A phenylalanine sits midway along an exposed β-strand of our target, the preprotein translocase subunit SecB from Evtepia, offering a binder both backbone hydrogen bonds and an aromatic ring.

Target sequence: MANATLVTQKVQEIHLSNKLEKSGQIQLDSSFSLNVSFSSDGSRCVGKLQQTLRDKEFVGGKFTMTVELVGIFNCSNATTDEVKRQVHGEVYDQLFPYMQSQCASLAAASGVPGLMLRKVPIDPNNIAINKKGGPDNDRNPDGGPKLTLLE

Starting minibinder, 71 residues: MSDEELKKLIEDEAKKEFKGKKFKVLKLEDEEINGKKYRVGRAFTSDYYENEKGEEVNQFRMITHRTPKPN

Modelled complex:
């Protein structure tokens, strides 16, 4: 049984700029942002999924597309950190098909057909939950890379 | 592009995109899409903040960069 079930969703915002001057295969970098807000009684949440696609040259790039979806979900007692972490993945999983469809349609309309957005799994353990005063398990820094924890 | 170059590219991009936030760079992966092979780098951040309406938000952000593998 899922901890969150989509009730309704809509496209909140679209930005598309395609200034590519040549035909051919383009390399697009992707990023996404998922924001989840929970009601105090744990019975509902609102998920916002934003997907951005850019050509490889962010500065002066010739292609940029951003789509933001908002979904309202019924939740089963989403009051503990563990359940909230699981709900993030469930919200993402349920909004992603809509995002994939929107991005493919918009890219095709702008002259980039055949775009297939690939779903990247979210590890619930990587989700920051409700820490007072700001959630930092940062050792500091410049707030940047920590490092490098590749491999 | 080499793995080292891709790791550096992802880290540099994450510094720009997640400026002021702690982030992680994931282990590089291979993907095949429509018969084409790619080397893939990803980085993510996650935080908790209060938006301009005073609402508490849990946020997860991820960037992905794919580069074609030598054919």
């Amino acid at each position: 049984m899922a901890n969150a079930t989509l009730v309704t969703q809509k496209v909140q915002e679209i930005h598309l700029s395609n200034k590519l001057e040549k035909s051919g295969q383009i390399q697009l970098d992707s990023s996404f942002s998922l924001n989840v807000s929970f009601s105090s009684d744990g019975s509902r949440c609102v998920g916002k999924l934003q997907q951005t696609l850019r050509d490889k040259e962010f500065v002066g790039g010739k292609f940029t597309m951003t789509v933001e979806l908002v979904g309202i979900f019924n939740c089963s007692n989403a009051t503990t950190d563990e359940v909230k972490r699981q709900v993030h993945g469930e919200v993402y999983d349920q909004l992603f098909p809509y995002m994939q469809s929107q991005c493919a349609s918009l890219a095709a309309a702008s002259g980039v057909p055949g775009l297939m957005l690939r779903k990247v799994p979210i590890d619930p353990n990587n989700i920051a939950i409700n820490k007072k005063g700001g959630p930092d398990n940062d050792r500091n820094p410049d707030g940047g890379p920590k490092l490098t924890l590749l491999e | 592009m080499s793995d080292e170059e891709l790791k550096k590219l992802i880290e540099d991009e994450a510094k720009k995109e997640f400026k002021g936030k702690k982030f992680k760079v994931l282990k590089l992966e291979d993907e095949e899409i429509n018969g084409k092979k790619y080397r893939v780098g990803r980085a993510f951040t996650s935080d908790y903040y209060e938006n301009e309406k005073g609402e508490e938000v849990n946020q997860f952000r991820m960037i992905t960069h794919r580069t074609p593998k030598p054919n």

That phenylalanine is target F32. The binder's third strand pairs with target S30 through V36, while its second lies against the stretch from target V120 to N130. All structures and binding outcomes here are computed, with nothing measured experimentally. Each trial makes one or two changes to the binder, starting from the running best.

## Trial 1: H65L

Binder H65 hydrogen-bonds to target D29 and K56. Replacing it with leucine is predicted to stabilize the complex, and H65L is kept. The pose shifts and the leucine rests against target D29, suggesting that the histidine's polar bonds were worth little.

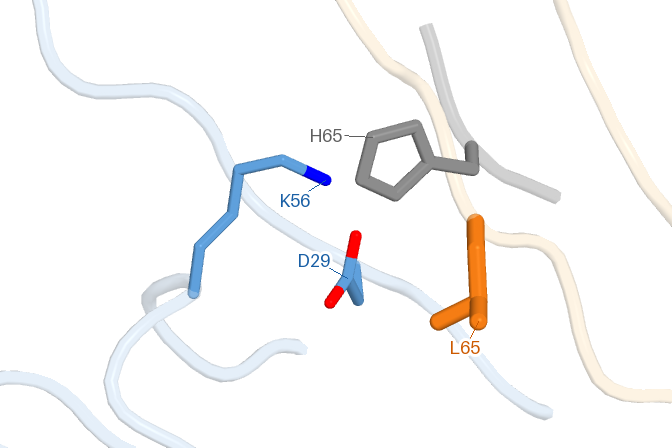
H65L, with the old side chain gray, the new one orange, and target D29 and K56 blue. Only one of the repeated predictions is pictured each time, with dashes for its possible hydrogen bonds; some don't hold up in repeat predictions, and the text doesn't count them.

## Trial 2: L28W

L28W enlarges a binder loop residue with no consistent target contact. Predicted affinity is lower, so leucine stays. Tryptophan finds no lasting partner either, and the contacts leave the loss unexplained.

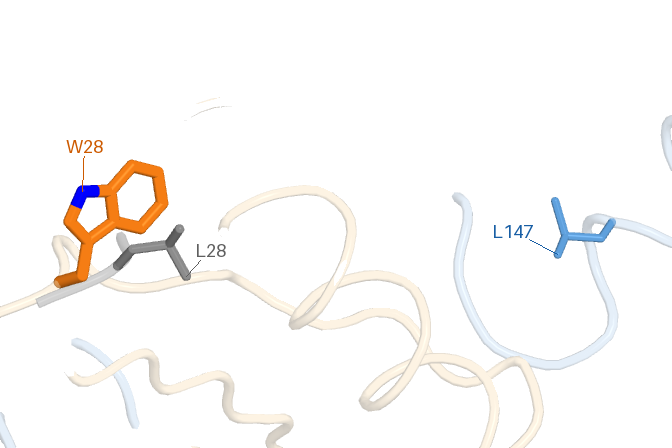
L28W, shown with target L147.

## Trial 3: E56V

Binder E56 only grazes target V36, S37, F38, K84 and N130. With valine there, predicted affinity is essentially unchanged, and the change is not kept. Valine meets target N130 in a shifted pose, while binder F44 leaves target P135, perhaps an even trade.

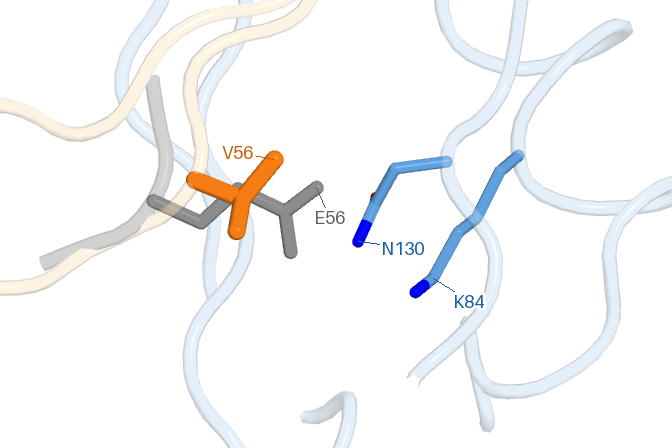
E56V with target K84 and N130.

## Trial 4: Q59W and T64H

Binder Q59 hydrogen-bonds to target N35, and binder T64 pairs with the backbone of target S30. Tryptophan and histidine in their places come out far behind in the prediction. The tryptophan touches target N35 without the hydrogen bond, and the histidine reaches target V120, which binder M62 loses. Crowding is plausible, though either change could be responsible.

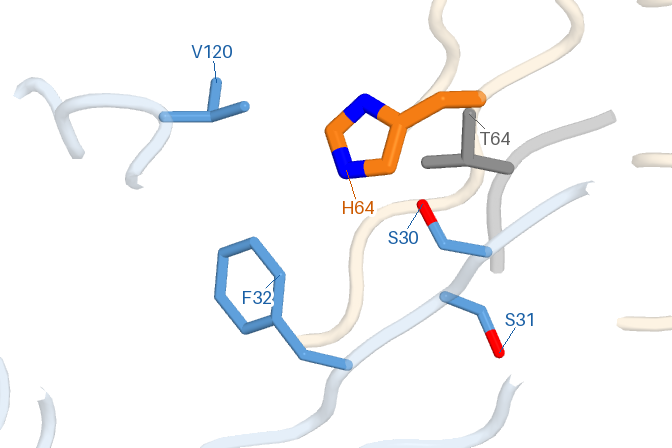
T64H with target S30, S31, F32 and V120.

## Trial 5: K16R and F60Y

Binder K16, on the helix, has no regular partner, whereas binder F60 lies among target F32, I122 and I127. Together, K16R and F60Y raise predicted affinity and join the running best. Tyrosine keeps the backbone bond to target L34 and exchanges target I127 for N126, whose polarity may suit its hydroxyl. The arginine sits near the like charge of target R54, hardly an obvious benefit, but neither change is tested alone.

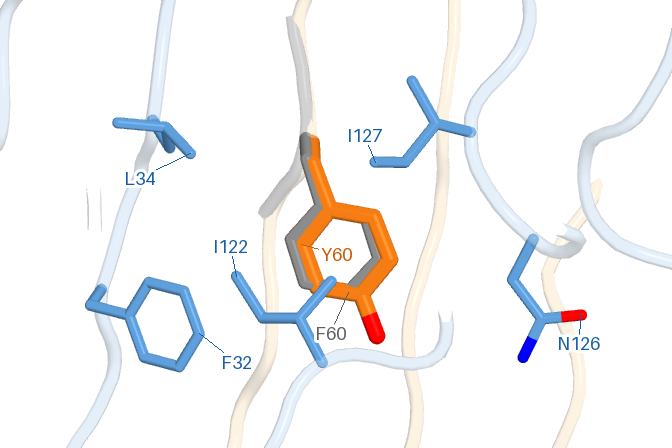
F60Y with target F32, L34, I122, N126 and I127.

## Trial 6: E31W and T45M

On the binder's first strand, E31 forms a salt bridge with target R118; on its second, T45 brushes target P135. The double change is predicted to destabilize the complex. Tryptophan lies against target R118 and V120 in a shifted pose, and methionine scarcely reaches target L147. The added surface may not repay the lost charge pair.

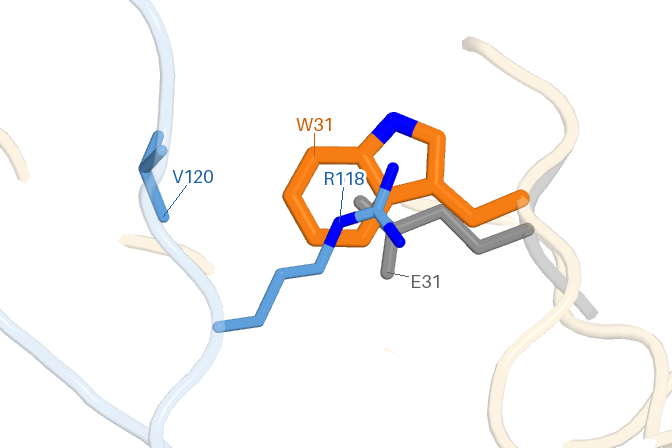
E31W with target R118 and V120.

## Trial 7: E31M and R66A

E31M removes the same bridge, while R66A trims a residue that lies near target R118 and has a backbone hydrogen bond to target K56. Predicted affinity is much lower. The binder docks differently, with alanine paired to the backbone of target I26 and methionine skimming target G114 to M116. Any relief of charge repulsion apparently fails to compensate.

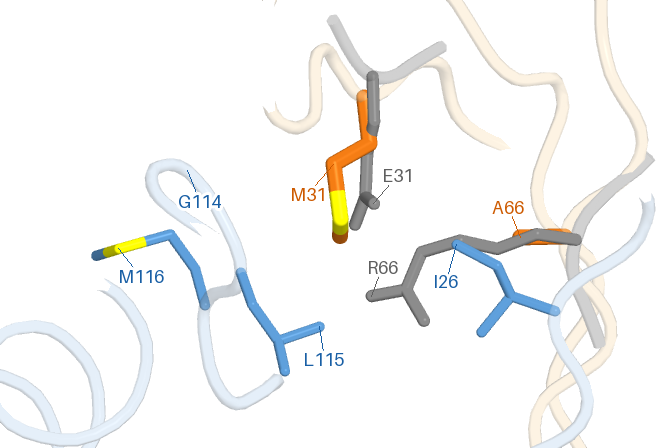
R66A and E31M with target I26, G114, L115 and M116, the old binder laid onto the new pose.

## Trial 8: I33Y and T64H

Binder I33 leans on target R118, and binder T64 pairs with target S30. Changing them to tyrosine and histidine is predicted to destabilize the complex severely. Yet tyrosine adds a hydrogen bond to the backbone of target M116, and histidine adds one to target S30 and touches target V120. These gains do not explain the loss, although T64H, shared with trial 4, is a suspect.

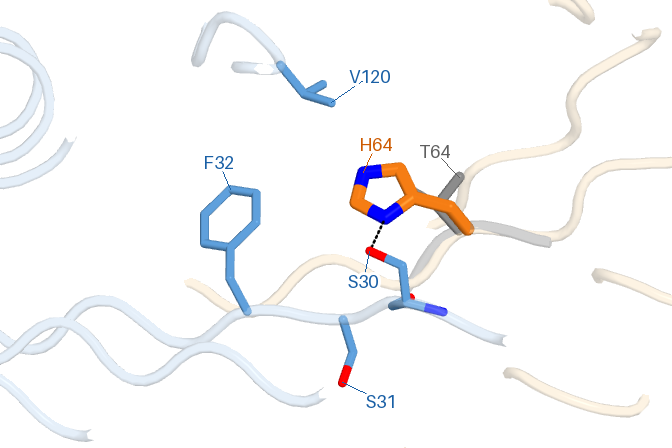
T64H amid target S30, S31, F32 and V120.

## Trial 9: E55L and N58A

Binder E55 has marginal contact with target S37. Binder N58 pairs with target V36, touches target H88 and hydrogen-bonds to the backbone of target A128. E55L with N58A comes out ahead in the prediction, and both are carried forward.

Leucine only brushes target F38, but alanine keeps the pairing and gains a backbone hydrogen bond to target H88. Binder E56 now pairs with the backbone of target F38. A smaller residue at binder position 58 may let the strands zip further, though the credit cannot be divided.

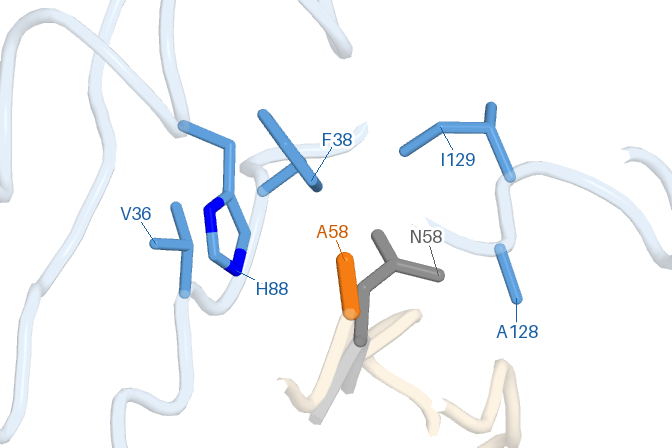
N58A with target V36, F38, H88, A128 and I129.

## Trial 10: F44M

The ring of binder F44, on the second strand, sits against target N126, G134 and P135. With methionine there, predicted affinity falls sharply. No reliable pose emerges, so new contacts cannot be read. A flexible chain probably cannot supply the flat support that the ring gives this stretch of the target.

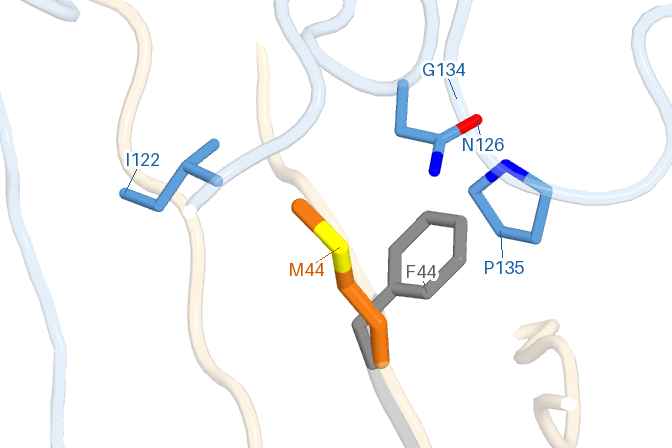
F44M laid onto the earlier design's pose, with target I122, N126, G134 and P135.

## Trial 11: F44I and A58W

F44I replaces the same ring, and A58W enlarges the alanine whose backbone bonds to target V36 and H88. The pair comes out behind in the prediction. Isoleucine retains only target N126, while tryptophan spreads across target F38, D81, K84, H88, I127 and A128. The pose shifts and binder Y48 loses target I129 and N130, so the extra bulk may come at the second strand's expense.

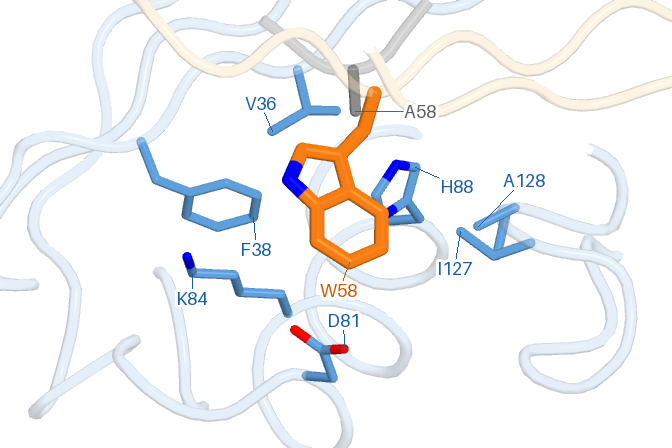
A58W with target V36, F38, D81, K84, H88, I127 and A128.

## Trial 12: S46G and E56T

Binder S46 hydrogen-bonds to the backbone of target A128, and binder E56, paired with target F38, now has a salt bridge to target K84. Glycine and threonine here give far lower predicted affinity. In a different pose, glycine has no persistent contact and threonine takes over binder A58's bonds to target V36 and H88. The strand seems to slip register once these polar anchors go.

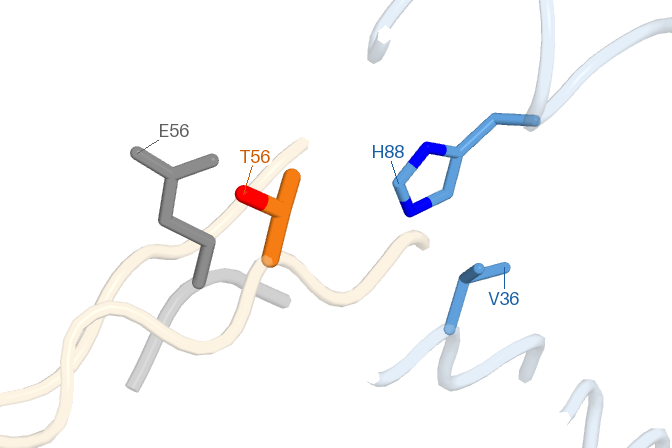
E56T with target V36 and H88, the old binder laid onto the new pose.

## Trial 13: Q59Y and T64S

These changes revisit the binder residues bonded to target N35 and S30. The prediction is about level, and the running best stands. Tyrosine merely skims target S33 to N35, while serine preserves the backbone pairing. The glutamine's hydrogen bond looks dispensable, although new salt bridges elsewhere may mask a cost.

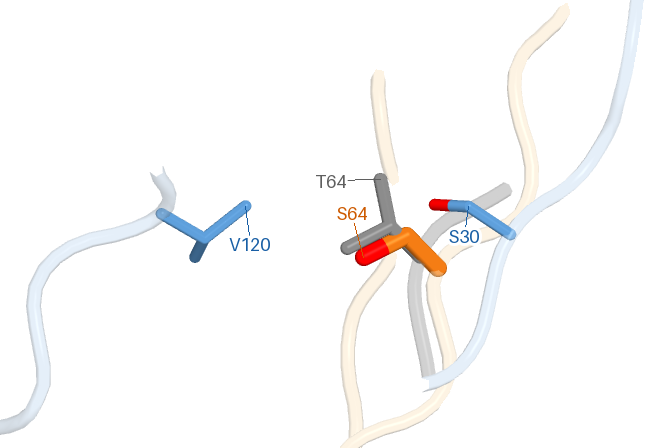
T64S with target S30 and V120.

## Trial 14: E31A and Y48W

Binder E31 bridges to target R118, while binder Y48 hydrogen-bonds to target K84 and lies along target A128 to N130. Substituting alanine and tryptophan is predicted to destabilize the complex. Alanine hardly reaches the arginine, and tryptophan touches only target K84 and A128, without the hydrogen bond. Either lost polar interaction could matter.

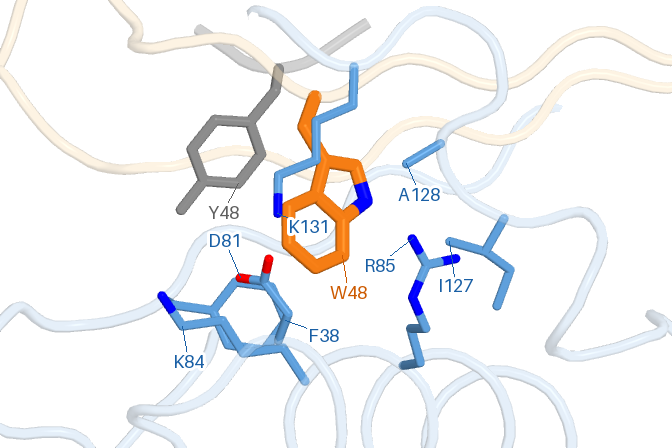
Y48W with target F38, D81, K84, R85, I127, A128 and K131.

## Trial 15: D47T and Y49R

Binder D47 makes glancing contact with target A128 and R139, as binder Y49 does with target N35. D47T with Y49R comes out far behind in the prediction. Threonine grazes target A128, arginine finds no stable partner, and binder A58 loses its bond to target H88. Direct contacts explain little; the old residues may support the binder's own sheet.

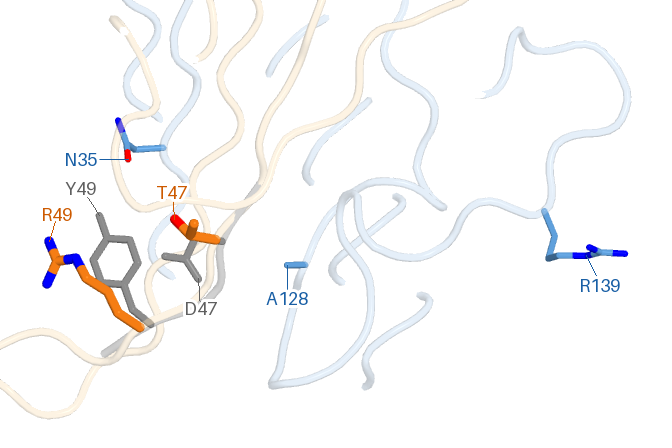
D47T and Y49R with target N35, A128 and R139.

## Trial 16: E56M

E56M alone replaces the glutamate that holds target F38 and K84. Predicted affinity is much lower. Methionine still touches the lysine, but the pose shifts and both salt bridge and backbone pairing disappear. Valine was probably tolerated in trial 3 because the glutamate had not yet formed these interactions.

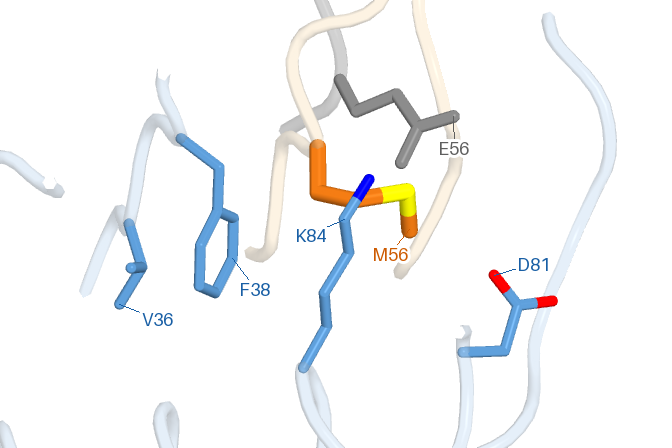
E56M with target V36, F38, D81 and K84, the old binder laid onto the new pose.

## Trial 17: F44M and Y60F

Binder F44 and Y60 both touch target N126; one becomes methionine and the other reverts to phenylalanine. This is predicted to destabilize the complex greatly, and the pose is too uncertain to interpret. F44M did likewise alone, so the reversion's effect is unknown.

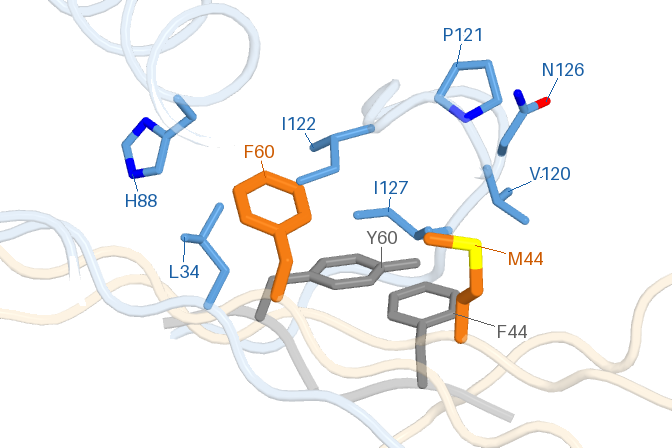
Y60F and F44M with target L34, H88, V120, P121, I122, N126 and I127.

## The best design and what the target favors

The overall best comes from trial 9, carrying K16R, E55L, N58A, F60Y and H65L. Its predicted affinity is far higher than the starting design's, and its interface is modelled with confidence.

Final sequence: MSDEELKKLIEDEAKREFKGKKFKVLKLEDEEINGKKYRVGRAFTSDYYENEKGLEVAQYRMITLRTPKPN

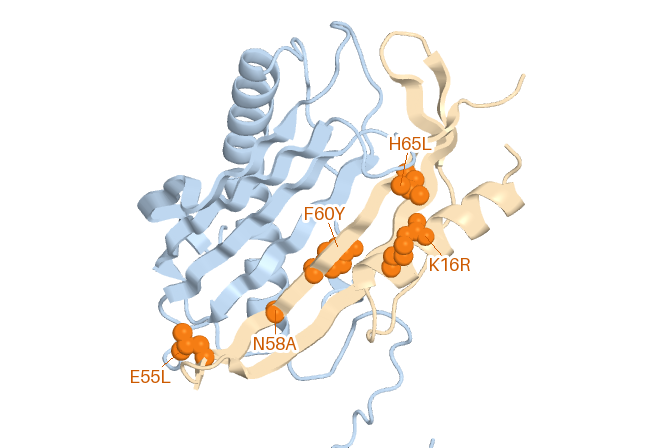
The final complex, with the target pale blue, the binder pale orange, and side chains that differ from the start as orange spheres.

The predictions favor a binder strand paired along target S30 to F38 through binder positions 56, 58, 60, 62 and 64. The preferred version has glutamate at 56 for target K84, a small residue at 58, tyrosine at 60 and methionine at 62 against target F32, a small hydroxyl residue at 64, and leucine at 65. The preferences at 58, 60 and 64 rest on paired changes, and 62 was never varied.

Beside that strand, they favor an aromatic ring at binder 44 against target N126 and P135 and, less certainly, glutamate at binder 31 for target R118, with binder S46 and Y48 supplying hydrogen bonds. They disfavor methionine at binder 44, removing established salt bridges, and the combinations containing T64H. Bulk added simply to touch more target is also best avoided: every variant with a new tryptophan comes out behind in the prediction.